The surface this nanobody covered on its target, a DUF1844 domain-containing protein from a Planctomycetota bacterium, was mostly helical, with a stretch of loop alongside. It mixed hydrophobic side chains with arginines and glutamates. Every structure and binding outcome described here came from a computational model, and none was measured in the lab.

The target sequence: MAASDPGMPDPADAQPRTMTFLTFLRGLANEALIQFGSIPHPLTGERSVNLPYAAATVEILGILLDKSEGRRTPEEDEYLRTVVKSLGERLAKARAESAGTP

The starting nanobody: QVQLVESGGGSVQAGGSLRLSCAASGSISIIYQMAWFRQAPGKGREGVAVIGDETYYADAVKGRFTISQDNAKNTLYLQMNSLKPEDTAMYYCAATPFEFSRDSAFRPANYDYWGQGTQVTVSS

Predicted structure:
């Protein structure tokens, strides 16, 4: 395979663009996971919880769910609905624990 | 919208083997990682094995347990060999739409979907 020919796209990378709606959504979900402390911060390696920022990121995902209605592929639709639900539930649980809910 | 149902638990003598199964149904195309966790009486829930792009094992089960997956049937397996009394626990199947590295993949809080568990009892 002549994958490294500079004048031709690599067959494995036939599309010149690397950003899709799905990869963008995955990035936002990852940002929320950092803000929940689910994964370490990529620059510091530290886990911390920042619920106001996590809430903002979940809100952004919800806005995208609403504003992209009817324009999503089946894969995008399933992913976005799932992560909004999952991260929203994590936010609600985190808020309940922070408020001292038994 | 993901349901997980474990099966295959039971009682065996030490040194024996069991194979656990976990059937996943619903919106399973969104699942990125699956895992087995276990909980002994009076103890916290601990990670056993994780499968996704990478496979991870807890040190206590490495070399004795094998996690595998049949993507055609969306079934997760845990083959447990050389069982010890210390392996006695309720075993849970778990799934998440997110990808976690080894340090994060054994955290129960990182899993969104859980089965009801299947009991494994290993007698001496």
């Amino acid at each position: 395979m002549a994958a490294s020919d500079p004048g031709m796209p690599d067959p494995a990378d036939a599309q010149p663009r690397t950003m899709t709606f799905l990869t963008f959504l995955r990035g936002l979900a990852n940002e929320a996971l950092i803000q929940f402390g689910s994964i370490p911060h990529p620059l510091t390696g530290e886990r911390s919880v920042n619920l106001p920022y996590a809430a903002a990121t979940v809100e952004i995902l919800g806005i995208l769910l609403d504003k992209s209605e009817g324009r999503r592929t089946p894969e995008e639709d399933e992913y976005l609905r799932t992560v909004v639900k999952s991260l929203g539930e994590r936010l609600a649980k985190a808020r309940a624990e922070s408020a001292g809910t038994p | 919208q993901v349901q997980l149902v474990e099966s295959g638990g039971g009682s065996v003598q030490a040194g024996g083997s069991l194979r656990l199964s976990c059937a996943a149904s619903g919106s399973i195309s969104i699942i990125y990682q699956m895992a087995w966790f276990r909980q002994a009486p009076g103890k916290g829930r601990e990670g056993v094995a994780v499968i996704g792009d990478e496979t991870y094992y807890a040190d206590a089960v490495k070399g004795r347990f094998t996690i595998s997956q049949d993507n055609a049937k969306n079934t997760l397996y845990l083959q447990m060999n050389s069982l010890k009394p210390e392996d006695t626990a309720m075993y849970y199947c778990a799934a998440t739409p997110f990808e976690f590295s080894r340090d994060s993949a054994f955290r129960p809080a990182n899993y969104d979907y859980w089965g009801q568990g299947t009991q494994v009892t290993v007698s001496s």

Residues are numbered sequentially along each chain, without an antibody numbering scheme. Each candidate was built on, and compared with, the best sequence so far, called the working design.

The first candidate combined P97D and N110H in the binder's CDR3 loop, and it scored below the start. P97 had rested against the target's T82, while N110 had hydrogen-bonded to the target's S38 backbone and, through its own backbone, to R90. The candidate could not be placed reliably on the target, so its contacts were unknown.

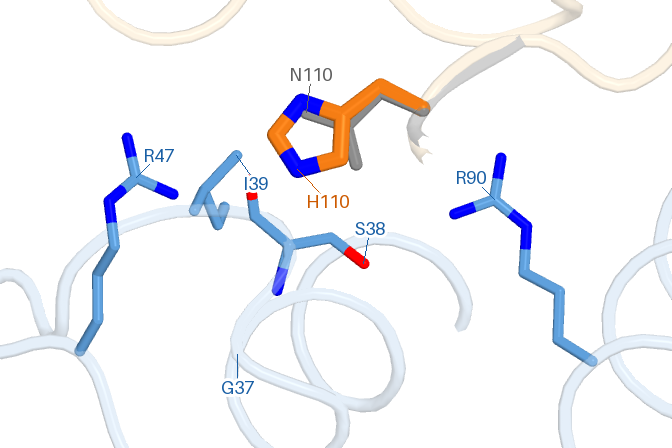
N110H overlaid on the earlier pose near target S38 and R90, with the old side chain in gray, the new one in orange and target residues in blue. Only one of the repeated predictions is pictured each time, with dashes for its possible hydrogen bonds; the discussion ignores those that don't recur across predictions.

S104T was predicted to weaken binding. The serine had made a hydrogen bond to the target's R47. Threonine keeps the hydroxyl but adds a methyl branch, which may have fitted poorly, though there was no dependable structure to check.

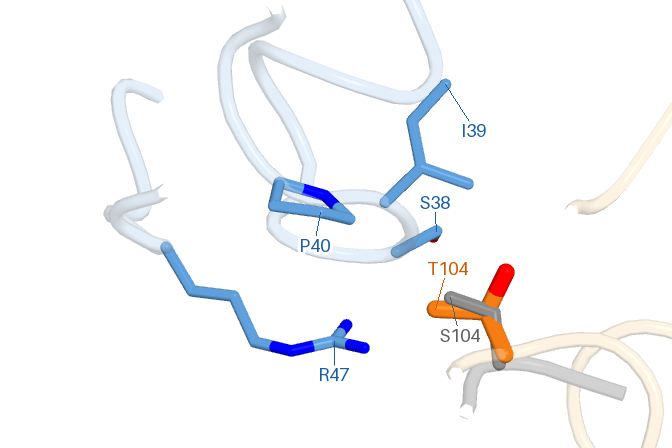
S104T beside target S38, I39, P40 and R47.

With F98G, D103S and N110E together, predicted affinity was lower. F98 had lain against the target's A29, L33, V83, S86, L87 and R90, whereas D103 had only grazed R47. Glycine has no side chain to cover that largely hydrophobic patch, a plausible cost, but the pose was uncertain and N110 had been replaced too.

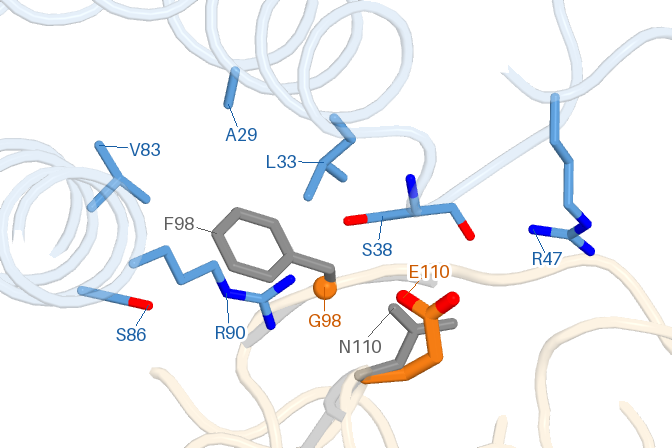
F98G and N110E overlaid on the earlier pose, with target residues including L33, S38, V83 and R90.

In CDR1, the pair S27I and S29F scored below the working design. S29 had hydrogen-bonded to the target's E78, and S27 had brushed it. No clear pose emerged, but two greasy side chains would be poor partners for a carboxylate.

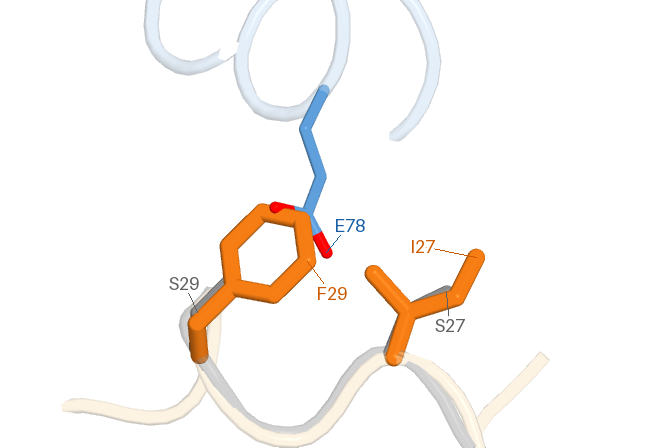
S27I and S29F overlaid on the earlier pose near target E78.

Pairing P97D with R107D was predicted to diminish binding. R107 had pressed against the target's R47, positive charge beside positive charge, so an aspartate there looked chemically reasonable. However, the candidate also gave up the proline that touched the target's T82, and its placement was unreliable. The two effects could not be separated.

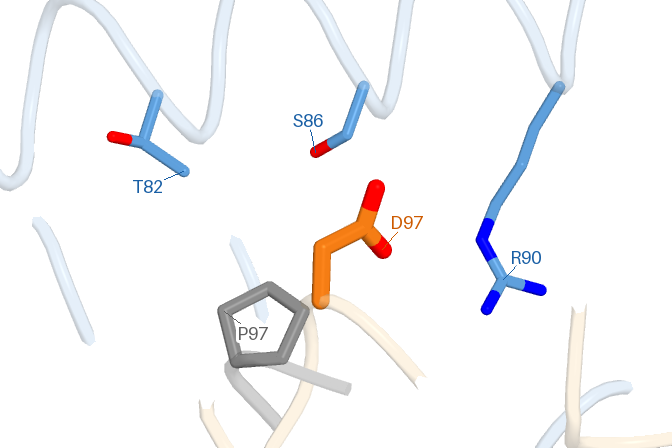
P97D with target T82, S86 and R90.

S104D with R107T scored far above the start and became the working design. The binder shifted, and D104 formed a salt bridge with the target's R47 where serine had offered a hydrogen bond. T107 made no lasting contact, ending the close approach of the two arginines. The likely explanation was electrostatic, as R47 gained an opposite charge and lost a like one.

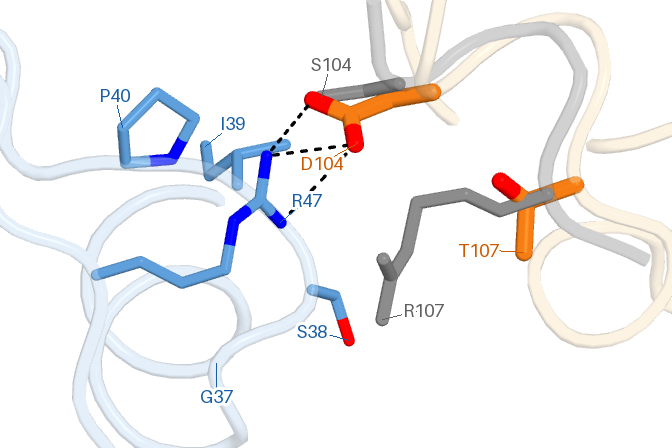
S104D and R107T beside target R47 and the loop from G37 to P40.

On this new background, D112Y was predicted to weaken binding sharply. The aspartate had held a hydrogen bond to the target's S86 and a salt bridge with R90. A bulky, neutral tyrosine cannot supply that charge pairing, which may be why the model found no convincing placement.

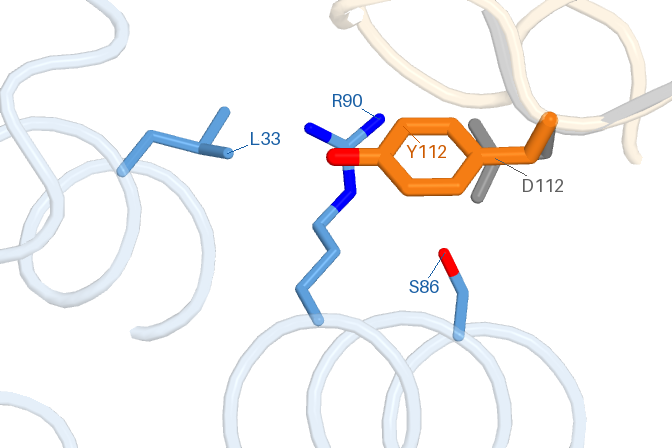
D112Y overlaid on the earlier pose near target L33, S86 and R90.

A candidate carrying S27K, N110T and D112S had much lower predicted affinity. S27 had only skimmed the target's E78, but N110 and D112 had both engaged its R90, the former through a backbone hydrogen bond. Losing the aspartate may again have mattered, although three changes and an unresolved pose left that open.

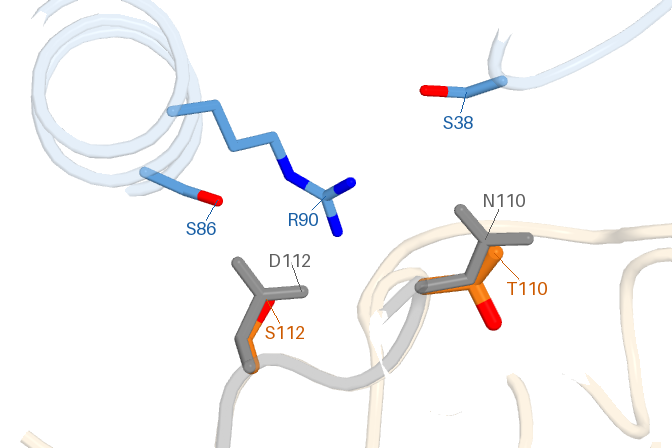
D112S and N110T overlaid on the earlier pose near target S38, S86 and R90.

Y32E, in CDR1, was predicted to boost binding and was carried forward. The tyrosine had hardly reached the target's R26, while the glutamate lay against it and formed a salt bridge, apparently satisfying another arginine. The pose also moved, so that the binder's S101 gained a hydrogen bond to target R47 and its F98 lost contact with target S86.

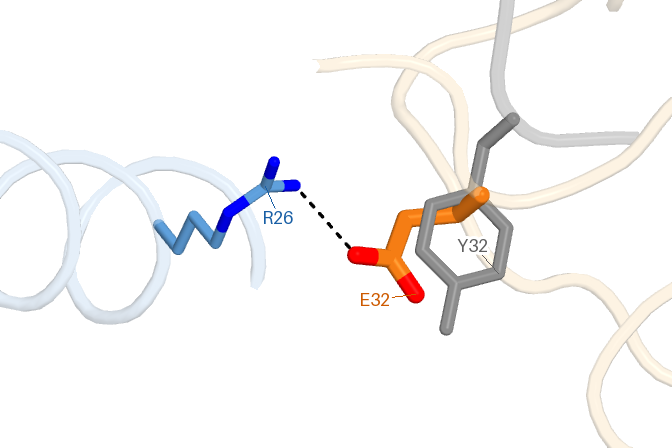
Y32E next to target R26.

T107R, which restored the original arginine, scored far below the working design. Where threonine had made no steady contact, arginine again crowded the target's R47. The binder shifted, regaining some starting contacts but losing others, including backbone hydrogen bonds from its Q1 to target E78 and its I30 to target R26. This single change suggested that the like charge was costly even with D104 present.

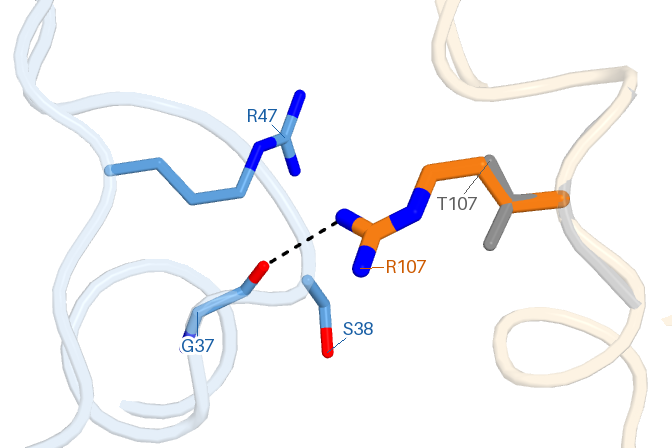
T107R near target G37, S38 and R47, with the old binder overlaid on the new pose.

Predicted affinity was also much lower with D104Y. In a shifted pose, the tyrosine hydrogen-bonded to the backbone of the target's G37 and leaned on S38 and R47, but the salt bridge was gone. Touching more of the loop seemed a poor substitute for pairing with its charge.

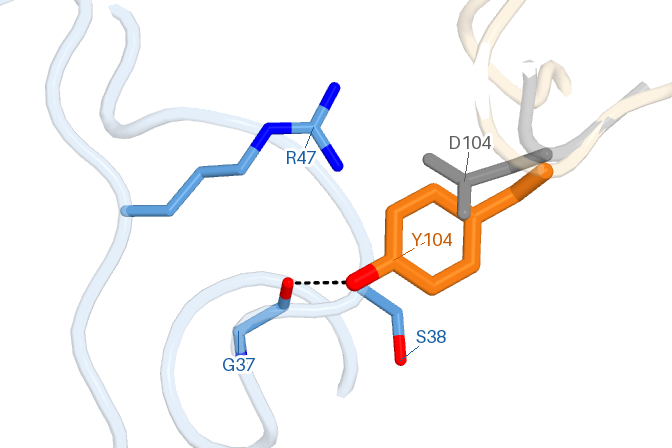
D104Y with target G37, S38 and R47.

Together, S27I and I30N were predicted to diminish binding greatly. I30 had nestled against the target's E75, E78 and Y79, with its backbone hydrogen-bonded to R26. As the binder moved, N30 bonded to the E78 backbone instead and touched Y79 and T82, while I27 lost the serine's contact with E78 and scarcely reached T82. The binder's E32 also stopped resting on target R26. New contacts formed elsewhere, but they apparently did not repay the rearrangement of CDR1.

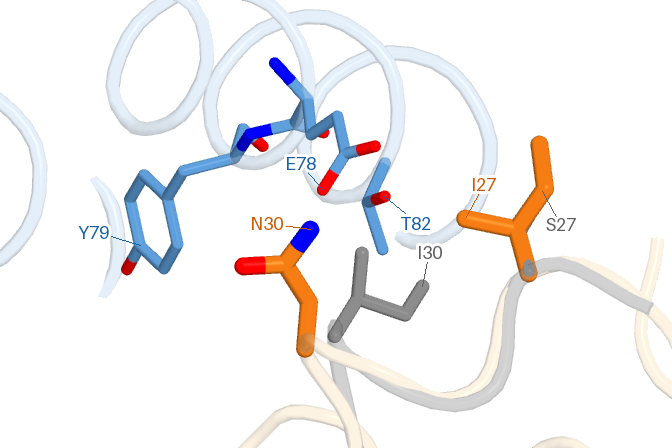
I30N and S27I near target E78, Y79 and T82, with the old binder overlaid on the new pose.

I28T left predicted affinity about the same and was not kept. Neither side chain made a consistent contact with the target, a reminder that a residue can sit in a binding loop without belonging to the interface.

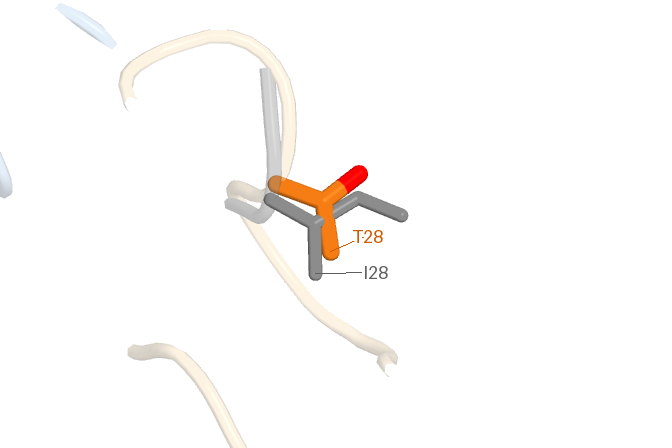
I28T, with no target residue close enough to be drawn.

The combination of S27N and D104T scored far below the working design. S27 had been in contact with the target's E78, and D104 had been paired with R47. There was no trustworthy pose to inspect, but the loss of the negative charge echoed D104Y. The asparagine could have contributed as well.

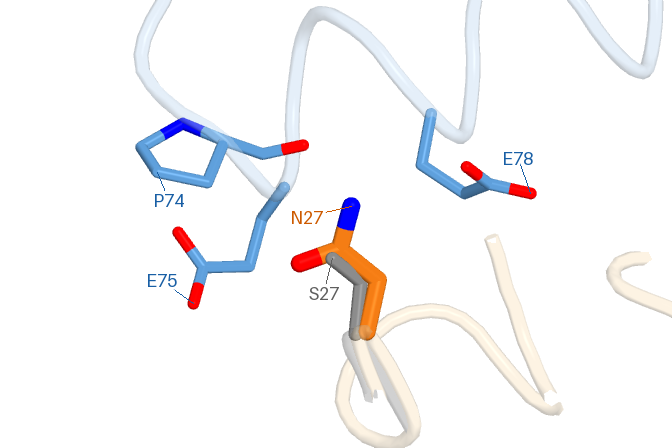
S27N overlaid on the earlier pose near target P74, E75 and E78.

E54K, E99N and S101T were jointly predicted to strengthen binding, and all three entered the working design. Position 54, in CDR2, had no stable target contact before or after. Position 99 still just brushed the target's I39, and T101 kept the serine's hydrogen bond to R47. The binder's F98 picked up a contact with target A29, but the contacts did not clearly explain the gain or single out one change.

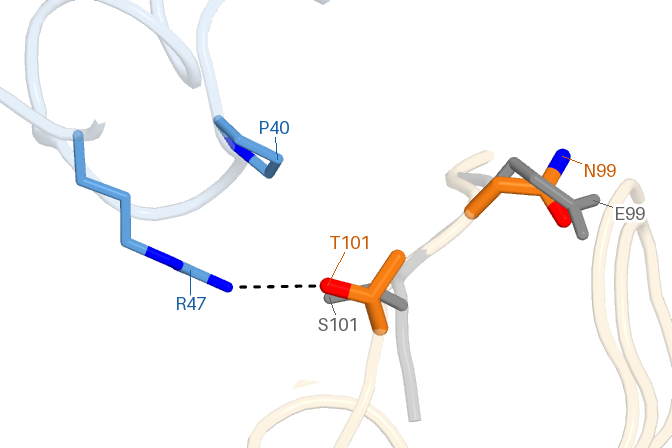
S101T and E99N near target P40 and R47.

With I30V, F100N and D112Q, predicted affinity was far lower. V30 still touched the target's E75, E78 and Y79 but lost the backbone hydrogen bond to R26. Q112 preserved the aspartate's contacts with target T82 and S86, though not its charge. F100 had covered the target's L33 and I39, whereas N100 only grazed R90. Uncovering those hydrophobic residues was a plausible cause, but F100N was never tried alone.

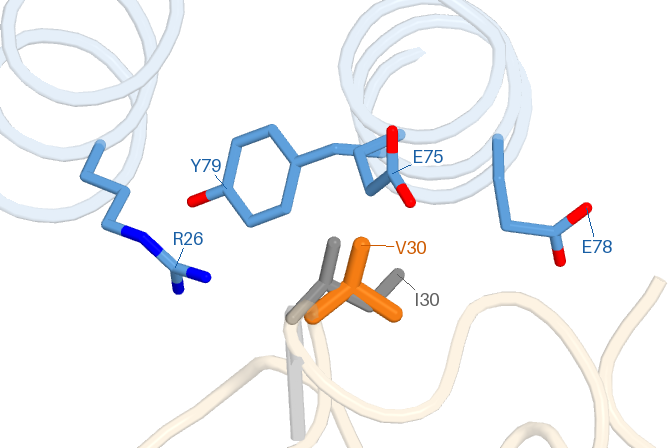
I30V with target R26, E75, E78 and Y79.

The best design overall carried Y32E, E54K, E99N, S101T, S104D and R107T. It scored far above the start, and its interface was modelled with confidence.

Its sequence: QVQLVESGGGSVQAGGSLRLSCAASGSISIIEQMAWFRQAPGKGREGVAVIGDKTYYADAVKGRFTISQDNAKNTLYLQMNSLKPEDTAMYYCAATPFNFTRDDAFTPANYDYWGQGTQVTVSS

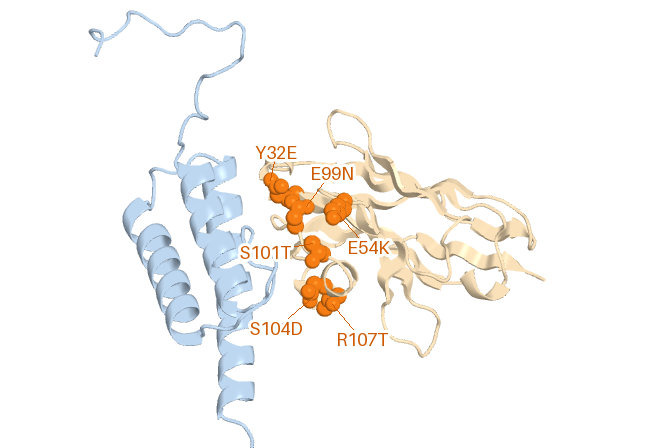
The whole final complex, with the target in pale blue, the binder in pale orange and the side chains that differ from the start as orange spheres.

Against this target, the predictions favored acidic partners for two arginines: a glutamate at binder position 32 for the target's R26, and an aspartate at 104 for its R47, with a hydroxyl at 101 also bonding to R47. They favored keeping the binder's hydrophobic contacts, with F98 on target A29, L33, V83 and L87, F100 on L33 and I39, and I30 and P97 around Y79, although these four were only changed alongside other positions. The best model also kept polar groups along the target's helix, with the binder's S27 beside E78, Y113 bonded to E78 and T82, D112 to S86, and N110 to R90. The clearest things to avoid were arginine at binder position 107, where a small neutral threonine fared much better, tyrosine or threonine at 104, and tyrosine in place of the aspartate at 112.